# Side-chain recognition between a minibinder and DHX32

The target is the helicase ATP-binding domain of human DHX32, a putative pre-mRNA-splicing factor and ATP-dependent RNA helicase.

Target sequence: MENLLQNQIVIVSGDAKCGKSAQVPQWCAEYCLSIHYQHGGVICTQVHKQTVVQLALRVADEMDVNIGHEVGYVIPFENCCTNETILRYCTDDMLQREMMSNPFLGSYGVIILDDIHERSIATDVLLGLLKDVLLARPELKLIINSSPHLISKLNSYYGNVPVIEVK

Starting binder sequence: SNFTGEEMAIVEKLREKYKEYSDYLDKVEAVEEEIGVDNEPDELYDEFISTIYNKFLEIMAIFEEAAGISSDFVERLEVELAKQ

Here is the predicted structure of the unmutated complex.
């Protein structure tokens, strides 16, 4: 949390099995709540739609809310969100398509890119586009959930950004 | 209509670029489905990324033009395209 206050881009590193895909978005939702959603809610991307749905359901249960309310998801042909949704999971390709009608991502205060260890056109496009969006929106925060071996690649891409290790 | 004549010209331009971008994304998905992502040559992968990025820049430029008219128009434009 402290690194989000001081840095626009943060890398979160940890074991693939540590649950950071569930925990990090919840931390970011707490951050957004702490500023009364002044800059919007949270969106977290995954490459695989099955992972999107599983994480959204798990996080809704952990937060003791109904899916589609405070926690929701968007995958091709299925939108399980409402105007109450503050934490959204989606596939990377769906966020890429959302940017066609919302190029500055104005409804979000935190963007989380997960699953970056996989070769994905949508993820690589988003990494490039978000550099431009972050310049235009200094209040927007970007979190990258990364395995340790990709950190040097991300640093070459975004420069020297803070890395937070999740236990 | 909820758009002035000046606004409507921008809406029509954006709808054209939206369709071009959407059609290109559909093409990329179809190609990857046909050949398999594990068989995708690096040159084709890089071409897809570069082309998608450039098409997005065209859309962003139109939104910047819309912002020059008003922030209210940008909000209405985002709502209109979300219906697509």

The site on the target combines helical stretches, D93 to S101 and I121 to V133, with loop residues N102, P103, F104, R119 and S120. Nonpolar side chains such as M100, I121, V125 and L129 lie among charged ones, including D93, R97, D124 and D132. The binder has three helices and 84 residues, so every higher residue number here belongs to the target.

All structures and binding outcomes described here are predicted, and none is measured. Each candidate is built on the best design so far and compared with it.

## V28S, P41F, Y53S and I59L

Binder Y53, in helix 2, lies against target G128 and L129 and hydrogen-bonds to D132. V28 in helix 1, loop residue P41 and I59 in helix 2 only graze I121, R119 and M100, respectively. With these four mutations, the binder is predicted to grip the target far worse, and the starting design stays.

No reliable bound arrangement emerges. Serine is probably too short to replace the tyrosine's ring and distant hydroxyl, but the other mutations may share the blame.

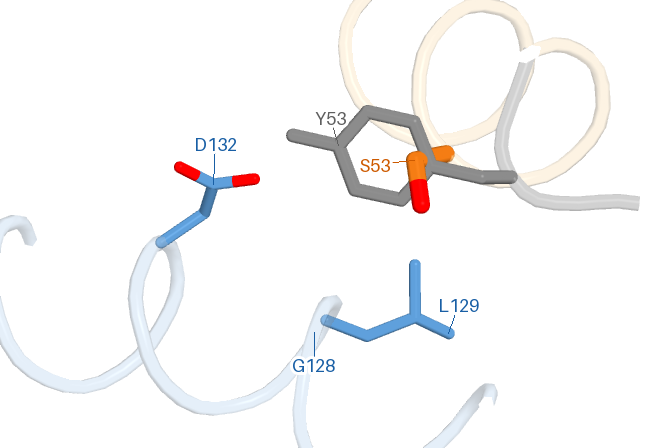
Y53S beside target G128, L129 and D132, with the old side chain gray, the new one orange and target residues blue. In every panel, a dashed line is a polar contact in that particular model; some don't hold up in repeat predictions, and the text doesn't count them.

## E40M

Binder loop residue E40 makes a backbone hydrogen bond with target R119. The computed verdict on E40M is improved binding, and the mutation is carried forward.

Methionine keeps that bond and adds packing against target I121. Binder V37 also settles against R119, although Y45 loses its bond to the I121 backbone. A flexible nonpolar side chain probably covers the isoleucine better than a carboxylate, which prefers water.

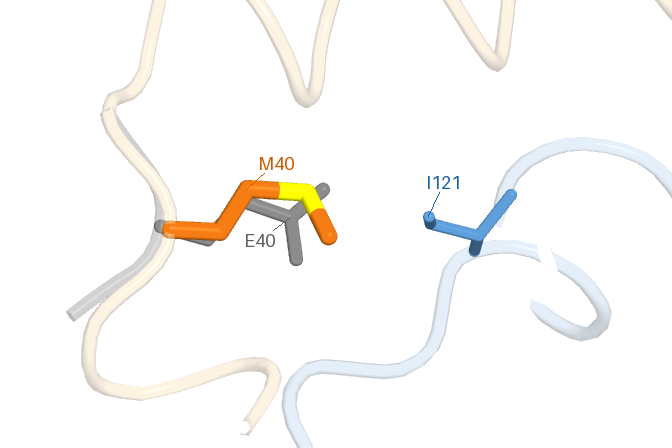
E40M beside target I121.

## L25I, D38N, F56A and E78M

Binder L25 in helix 1 rests on target R97, and F56 in helix 2 meets M99, P103 and L129. Loop residue D38 brushes R119, while E78 in helix 3 skims S101 and N102. The predicted effect of the four mutations is slightly stronger binding, and all are kept.

I25 and N38 behave like their predecessors, A56 retains only L129, and M78 now lies against N102. The methionine's packing may offset the loss of the ring, but the individual contributions cannot be separated.

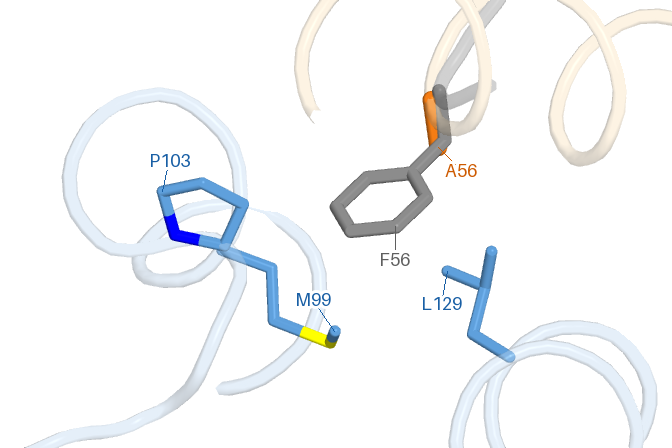
F56A with target M99, P103 and L129.

## E29W

In helix 1, binder E29 forms a salt bridge with target R97 but sits near the like charge of D93. Carrying E29W, the binder is expected to bind about as well as the best design so far, so glutamate stays.

Tryptophan lies across both D93 and R97. An attraction and a repulsion disappear together, and their loss plausibly balances out with the new packing.

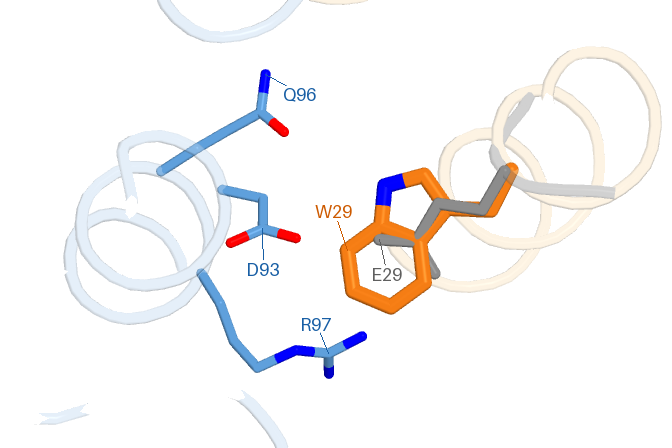
E29W with target D93, Q96 and R97.

## I49V and E80D

Binder I49 in helix 2 touches target I121, D124 and V125, while E80 in helix 3 has no lasting contact. Once I49V and E80D are introduced, the binder is modelled to bind slightly more tightly, and both are carried forward.

Valine keeps I121 and D124, and D80 stays out of the interface. Elsewhere, binder Y21 hydrogen-bonds to Q96, Y45 regains the I121 backbone and A56 reaches M100, while the E29 salt bridge and M60's contact with F104 lapse. A smaller residue at 49 may let the helices settle differently, though its effect is not isolated.

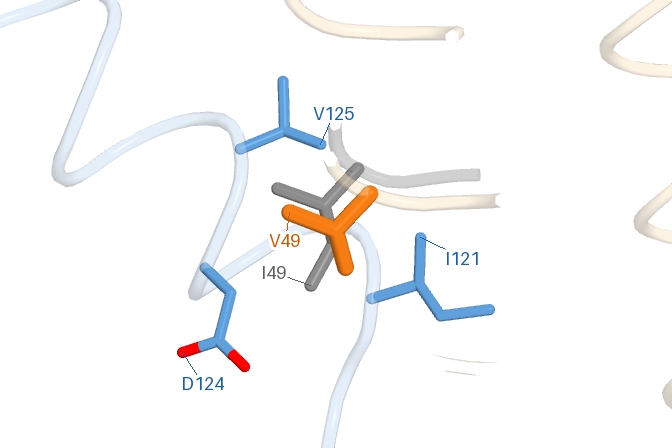
I49V with target I121, D124 and V125.

## Y18L and Y45W

Binder Y18 in helix 1 leans on target M100. Y45 in helix 2 nestles against R119, S120, I121 and D124, hydrogen-bonding to D124 and the backbones of S120 and I121. This candidate's predicted binding parallels that of the best design so far, and neither mutation is kept.

L18 still meets M100. W45 preserves most of the packing and a bond to D124, but loses the backbone bonds. An aromatic hydrogen-bond donor seems an adequate substitute, perhaps helped by renewed contacts of binder V49 with V125 and M60 with F104.

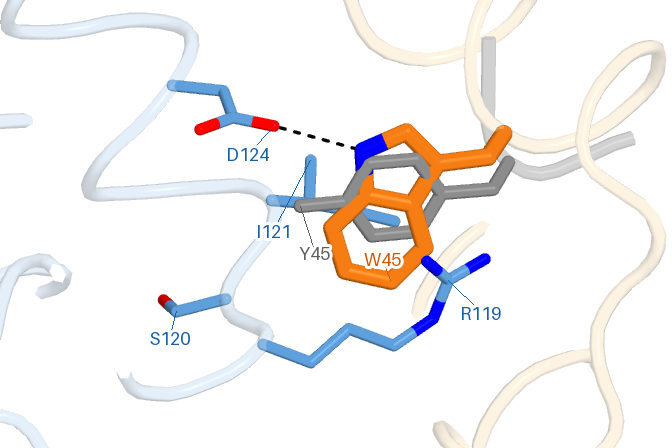
Y45W with target R119, S120, I121 and D124.

## Y45L and A56I

Binder Y45 holds its network around target S120, I121 and D124, while A56, farther along helix 2, touches M100 and L129. With Y45L and A56I, the binder is predicted to grip the target worse, and the pair is set aside.

L45 touches only I121, and binder V37 and M40 lose their backbone bonds with R119. I56 adds contact with Q96. Leucine's side chain cannot hydrogen-bond, which makes position 45 the likelier source of the loss, although A56I may contribute.

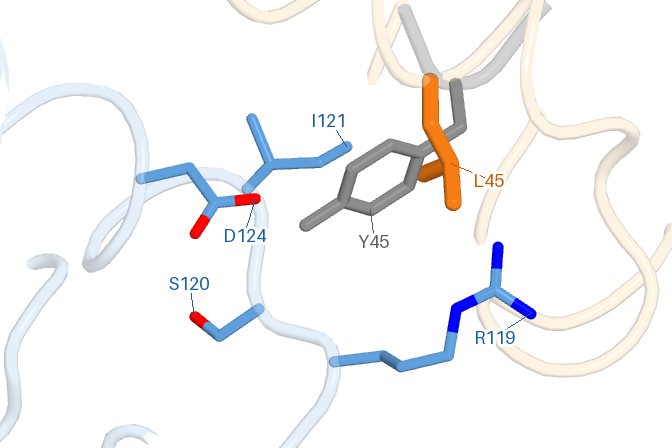
Y45L with target R119, S120, I121 and D124.

## E29T, M40F, D42W and V49H

Binder E29 now only grazes target R97, and M40 engages R119 and I121. In helix 2, D42 forms a salt bridge with R119 and V49 meets I121 and D124. The computed verdict on this group is greatly worsened binding, and it is dropped.

T29 hydrogen-bonds to R97, but F40 loses the backbone bond with R119 and W42 finds no stable partner. H49 shifts from I121 to V125 while staying on D124. The loosened hold on R119 and a bulkier, more polar residue at 49 are both plausible causes.

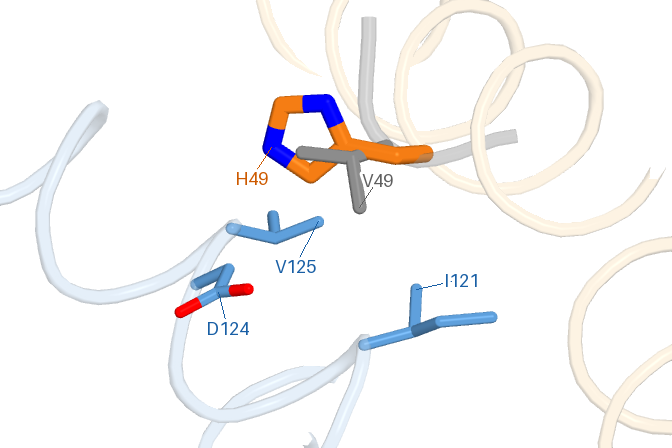
V49H with target I121, D124 and V125.

## M40E and I52W

Binder M40 bonds with target R119 and covers I121, while I52 in helix 2 sits on V125. Carrying M40E and I52W, the binder is expected to be far weaker than the best design so far, and neither mutation is retained.

The binder docks differently. E40 has no lasting contact, and W52 bonds to the D124 backbone and reaches L127, G128, K153 and Y157. Glutamate at 40 is compatible with the starting arrangement, so the tryptophan's bulk is the likelier cause of the move. New contacts need not repay a displaced interface.

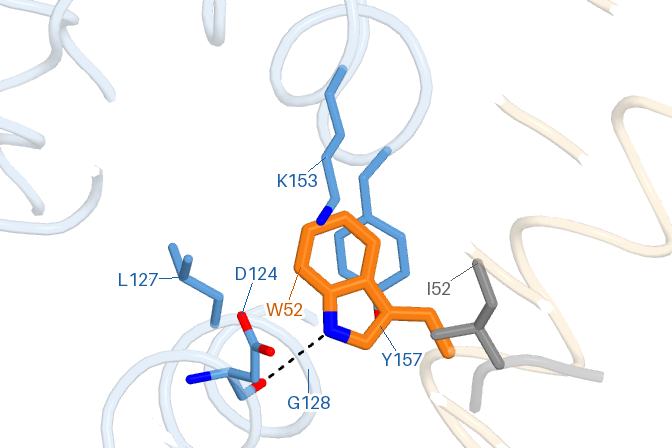
I52W with target D124, L127, G128, K153 and Y157, the old binder laid onto the new pose.

## Y18H

Binder Y18 rests its ring on target M100. The predicted effect of Y18H is that binding gets neither stronger nor weaker, and tyrosine stays.

Histidine only brushes M100, and binder E29 comes close to the like-charged D93. Close packing from position 18 appears to contribute little, which fits the tolerance of leucine in the earlier pair.

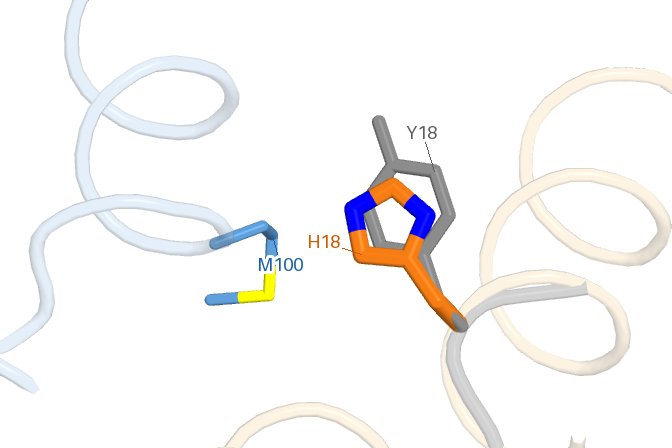
Y18H beside target M100.

## P41S, F48H, I59Q and M78N

Binder P41 skims target R119, F48 and I59 in helix 2 cover I121 and M100, respectively, and M78 meets N102. Once these four polar replacements are made, the binder is modelled to bind much as before, and none is kept.

S41 and H48 keep the old contacts, Q59 hydrogen-bonds to the M100 backbone, and N78 only grazes S101 and N102. Binder I25 gains packing, while Y21 and V37 lose hydrogen bonds. The gains and losses may roughly cancel.

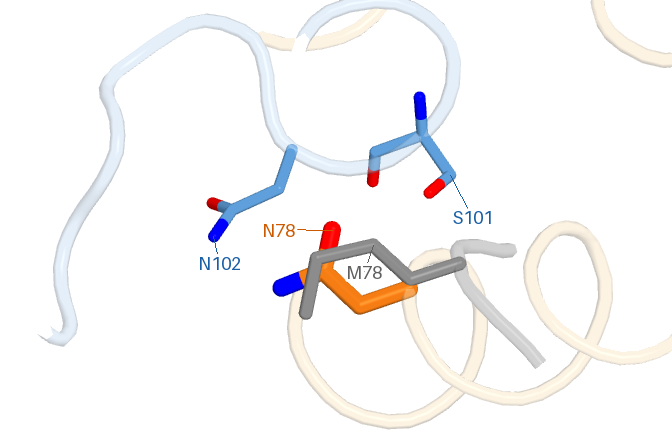
M78N with target S101 and N102.

## M40Y

Binder M40 pairs a backbone bond to target R119 with packing against I121. The predicted binding of M40Y matches that of the best design so far, so methionine remains.

Tyrosine preserves both interactions, though binder V37 lets go of R119 and E32 of I121. This suggests that position 40 benefits from nonpolar surface against I121 without requiring one exact shape.

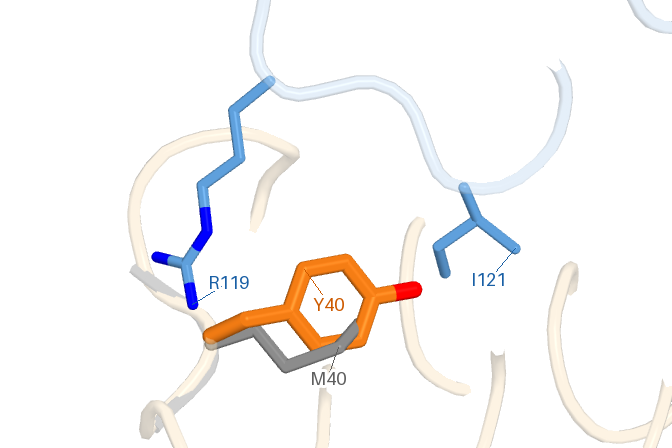
M40Y with target R119 and I121.

## F48V

Binder F48 lays its ring against target I121. With F48V, the binder is predicted to grip the target about the same, and the mutation is not carried forward.

Valine still reaches I121, as binder V37 now does. E29 regains its salt bridge with R97, while Y21's bond to Q96 and some packing on M100 disappear. A smaller nonpolar side chain apparently suffices at 48.

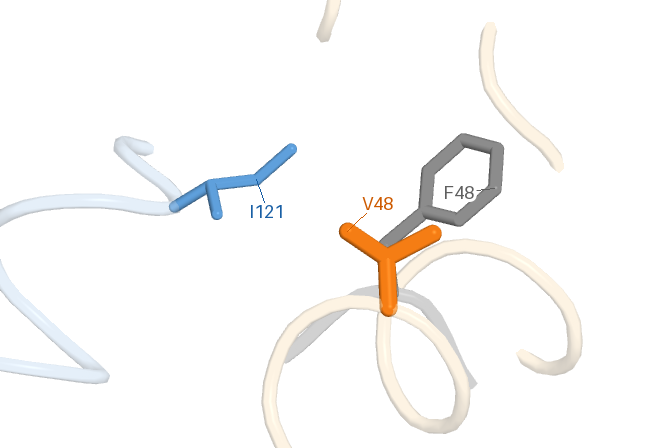
F48V beside target I121.

## F63V

In helix 2, binder F63 touches target S101 and P103. Carrying F63V, the binder is expected to be about as strong as the best design so far, and phenylalanine stays.

Valine keeps only P103, and binder M78 and L81 lose N102 and S101. New packing of V49 on V125 and M60 on M100 may compensate.

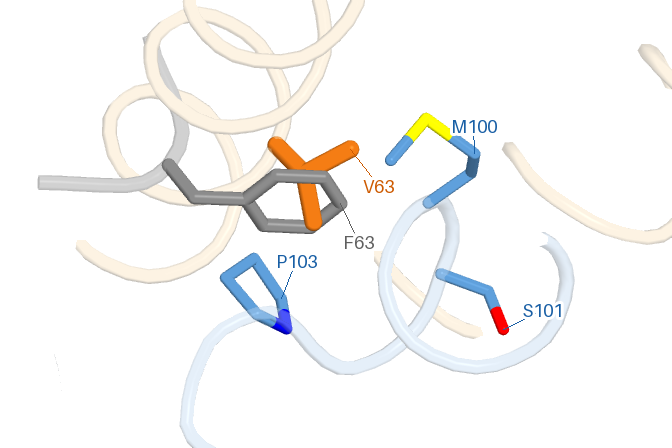
F63V with target M100, S101 and P103.

## Y21T, M40Q, V49Y and M78Q

Binder Y21 in helix 1 bonds to target Q96 and touches M100. M40 engages R119 and I121, V49 meets I121 and D124, and M78 rests on N102. The computed verdict is slightly worsened binding, and the set is discarded.

T21 loses the Q96 bond, and neither Q40 nor Y49 covers I121, the tyrosine lying on D124 and V125. Q78 hydrogen-bonds to N102 and the S101 backbone. Poorer coverage of I121 may outweigh these new bonds, though no single mutation can be blamed.

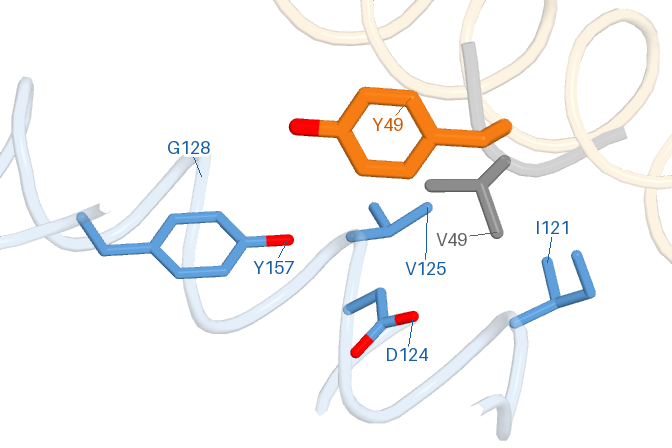
V49Y with target I121, D124, V125, G128 and Y157.

## L14G

Binder L14, in helix 1, has no lasting contact with the target. The predicted effect of L14G is stronger binding, and the mutation is kept.

Glycine makes no steady contact either. Binder V49 regains V125 and M60 regains F104, while E29 approaches D93. A small shift in helix packing is possible, but the contacts do not clearly explain the gain, and glycine usually destabilizes helices.

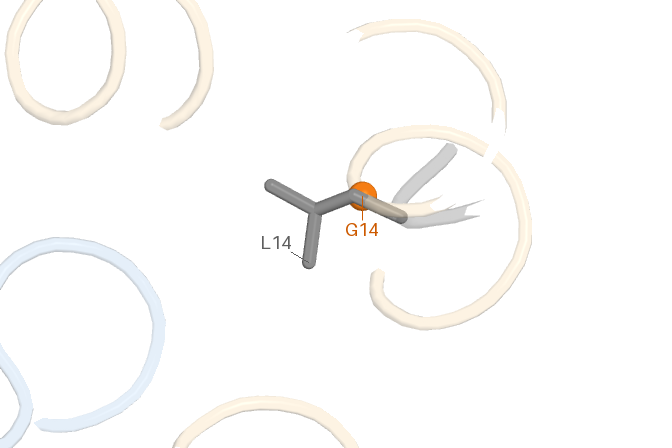
L14G, with no target residue close enough to be drawn.

## The resulting design

The L14G candidate is the best overall, and it also carries L25I, D38N, E40M, I49V, F56A, E78M and E80D. It is predicted to bind far better than the starting design, with a confidently modelled interface.

Final binder sequence: SNFTGEEMAIVEKGREKYKEYSDYIDKVEAVEEEIGVNNMPDELYDEFVSTIYNKALEIMAIFEEAAGISSDFVERLMVDLAKQ

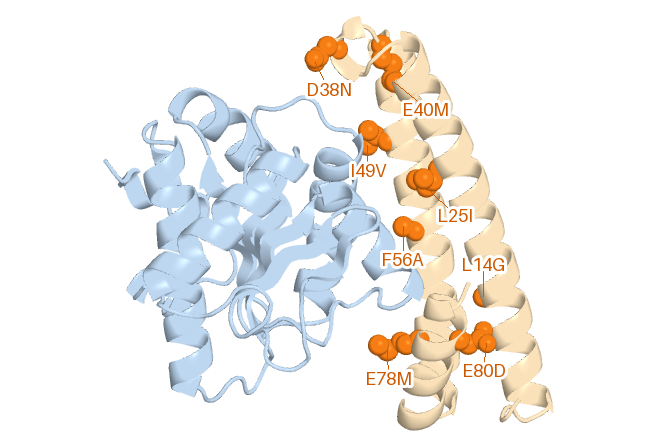
The whole final complex, with the target pale blue, the binder pale orange and side chains that differ from the start as orange spheres.

## What the target asks of a binder

The predictions favor an interface carried by binder helix 2 and the loop before it. Around target R119 to D124, they favor methionine or tyrosine at 40 to cover I121, an acidic residue at 42 to pair with R119, and an aromatic hydrogen-bond donor at 45. Compact nonpolar residues at 49 and 52 suit I121 and V125, and tyrosine at 53 spans G128, L129 and D132. Of these preferences, only the one at 40 rests on single mutations.

Binder positions 18, 29, 48 and 63 each tolerate a quite different side chain, and alanine suffices at 56. Glycine at 14 is favored for reasons that remain unclear.

The predictions disfavor combinations that shrink Y53 to serine, remove hydrogen bonding at 45, loosen the hold on target R119, or put bulky rings at binder positions 49 and 52.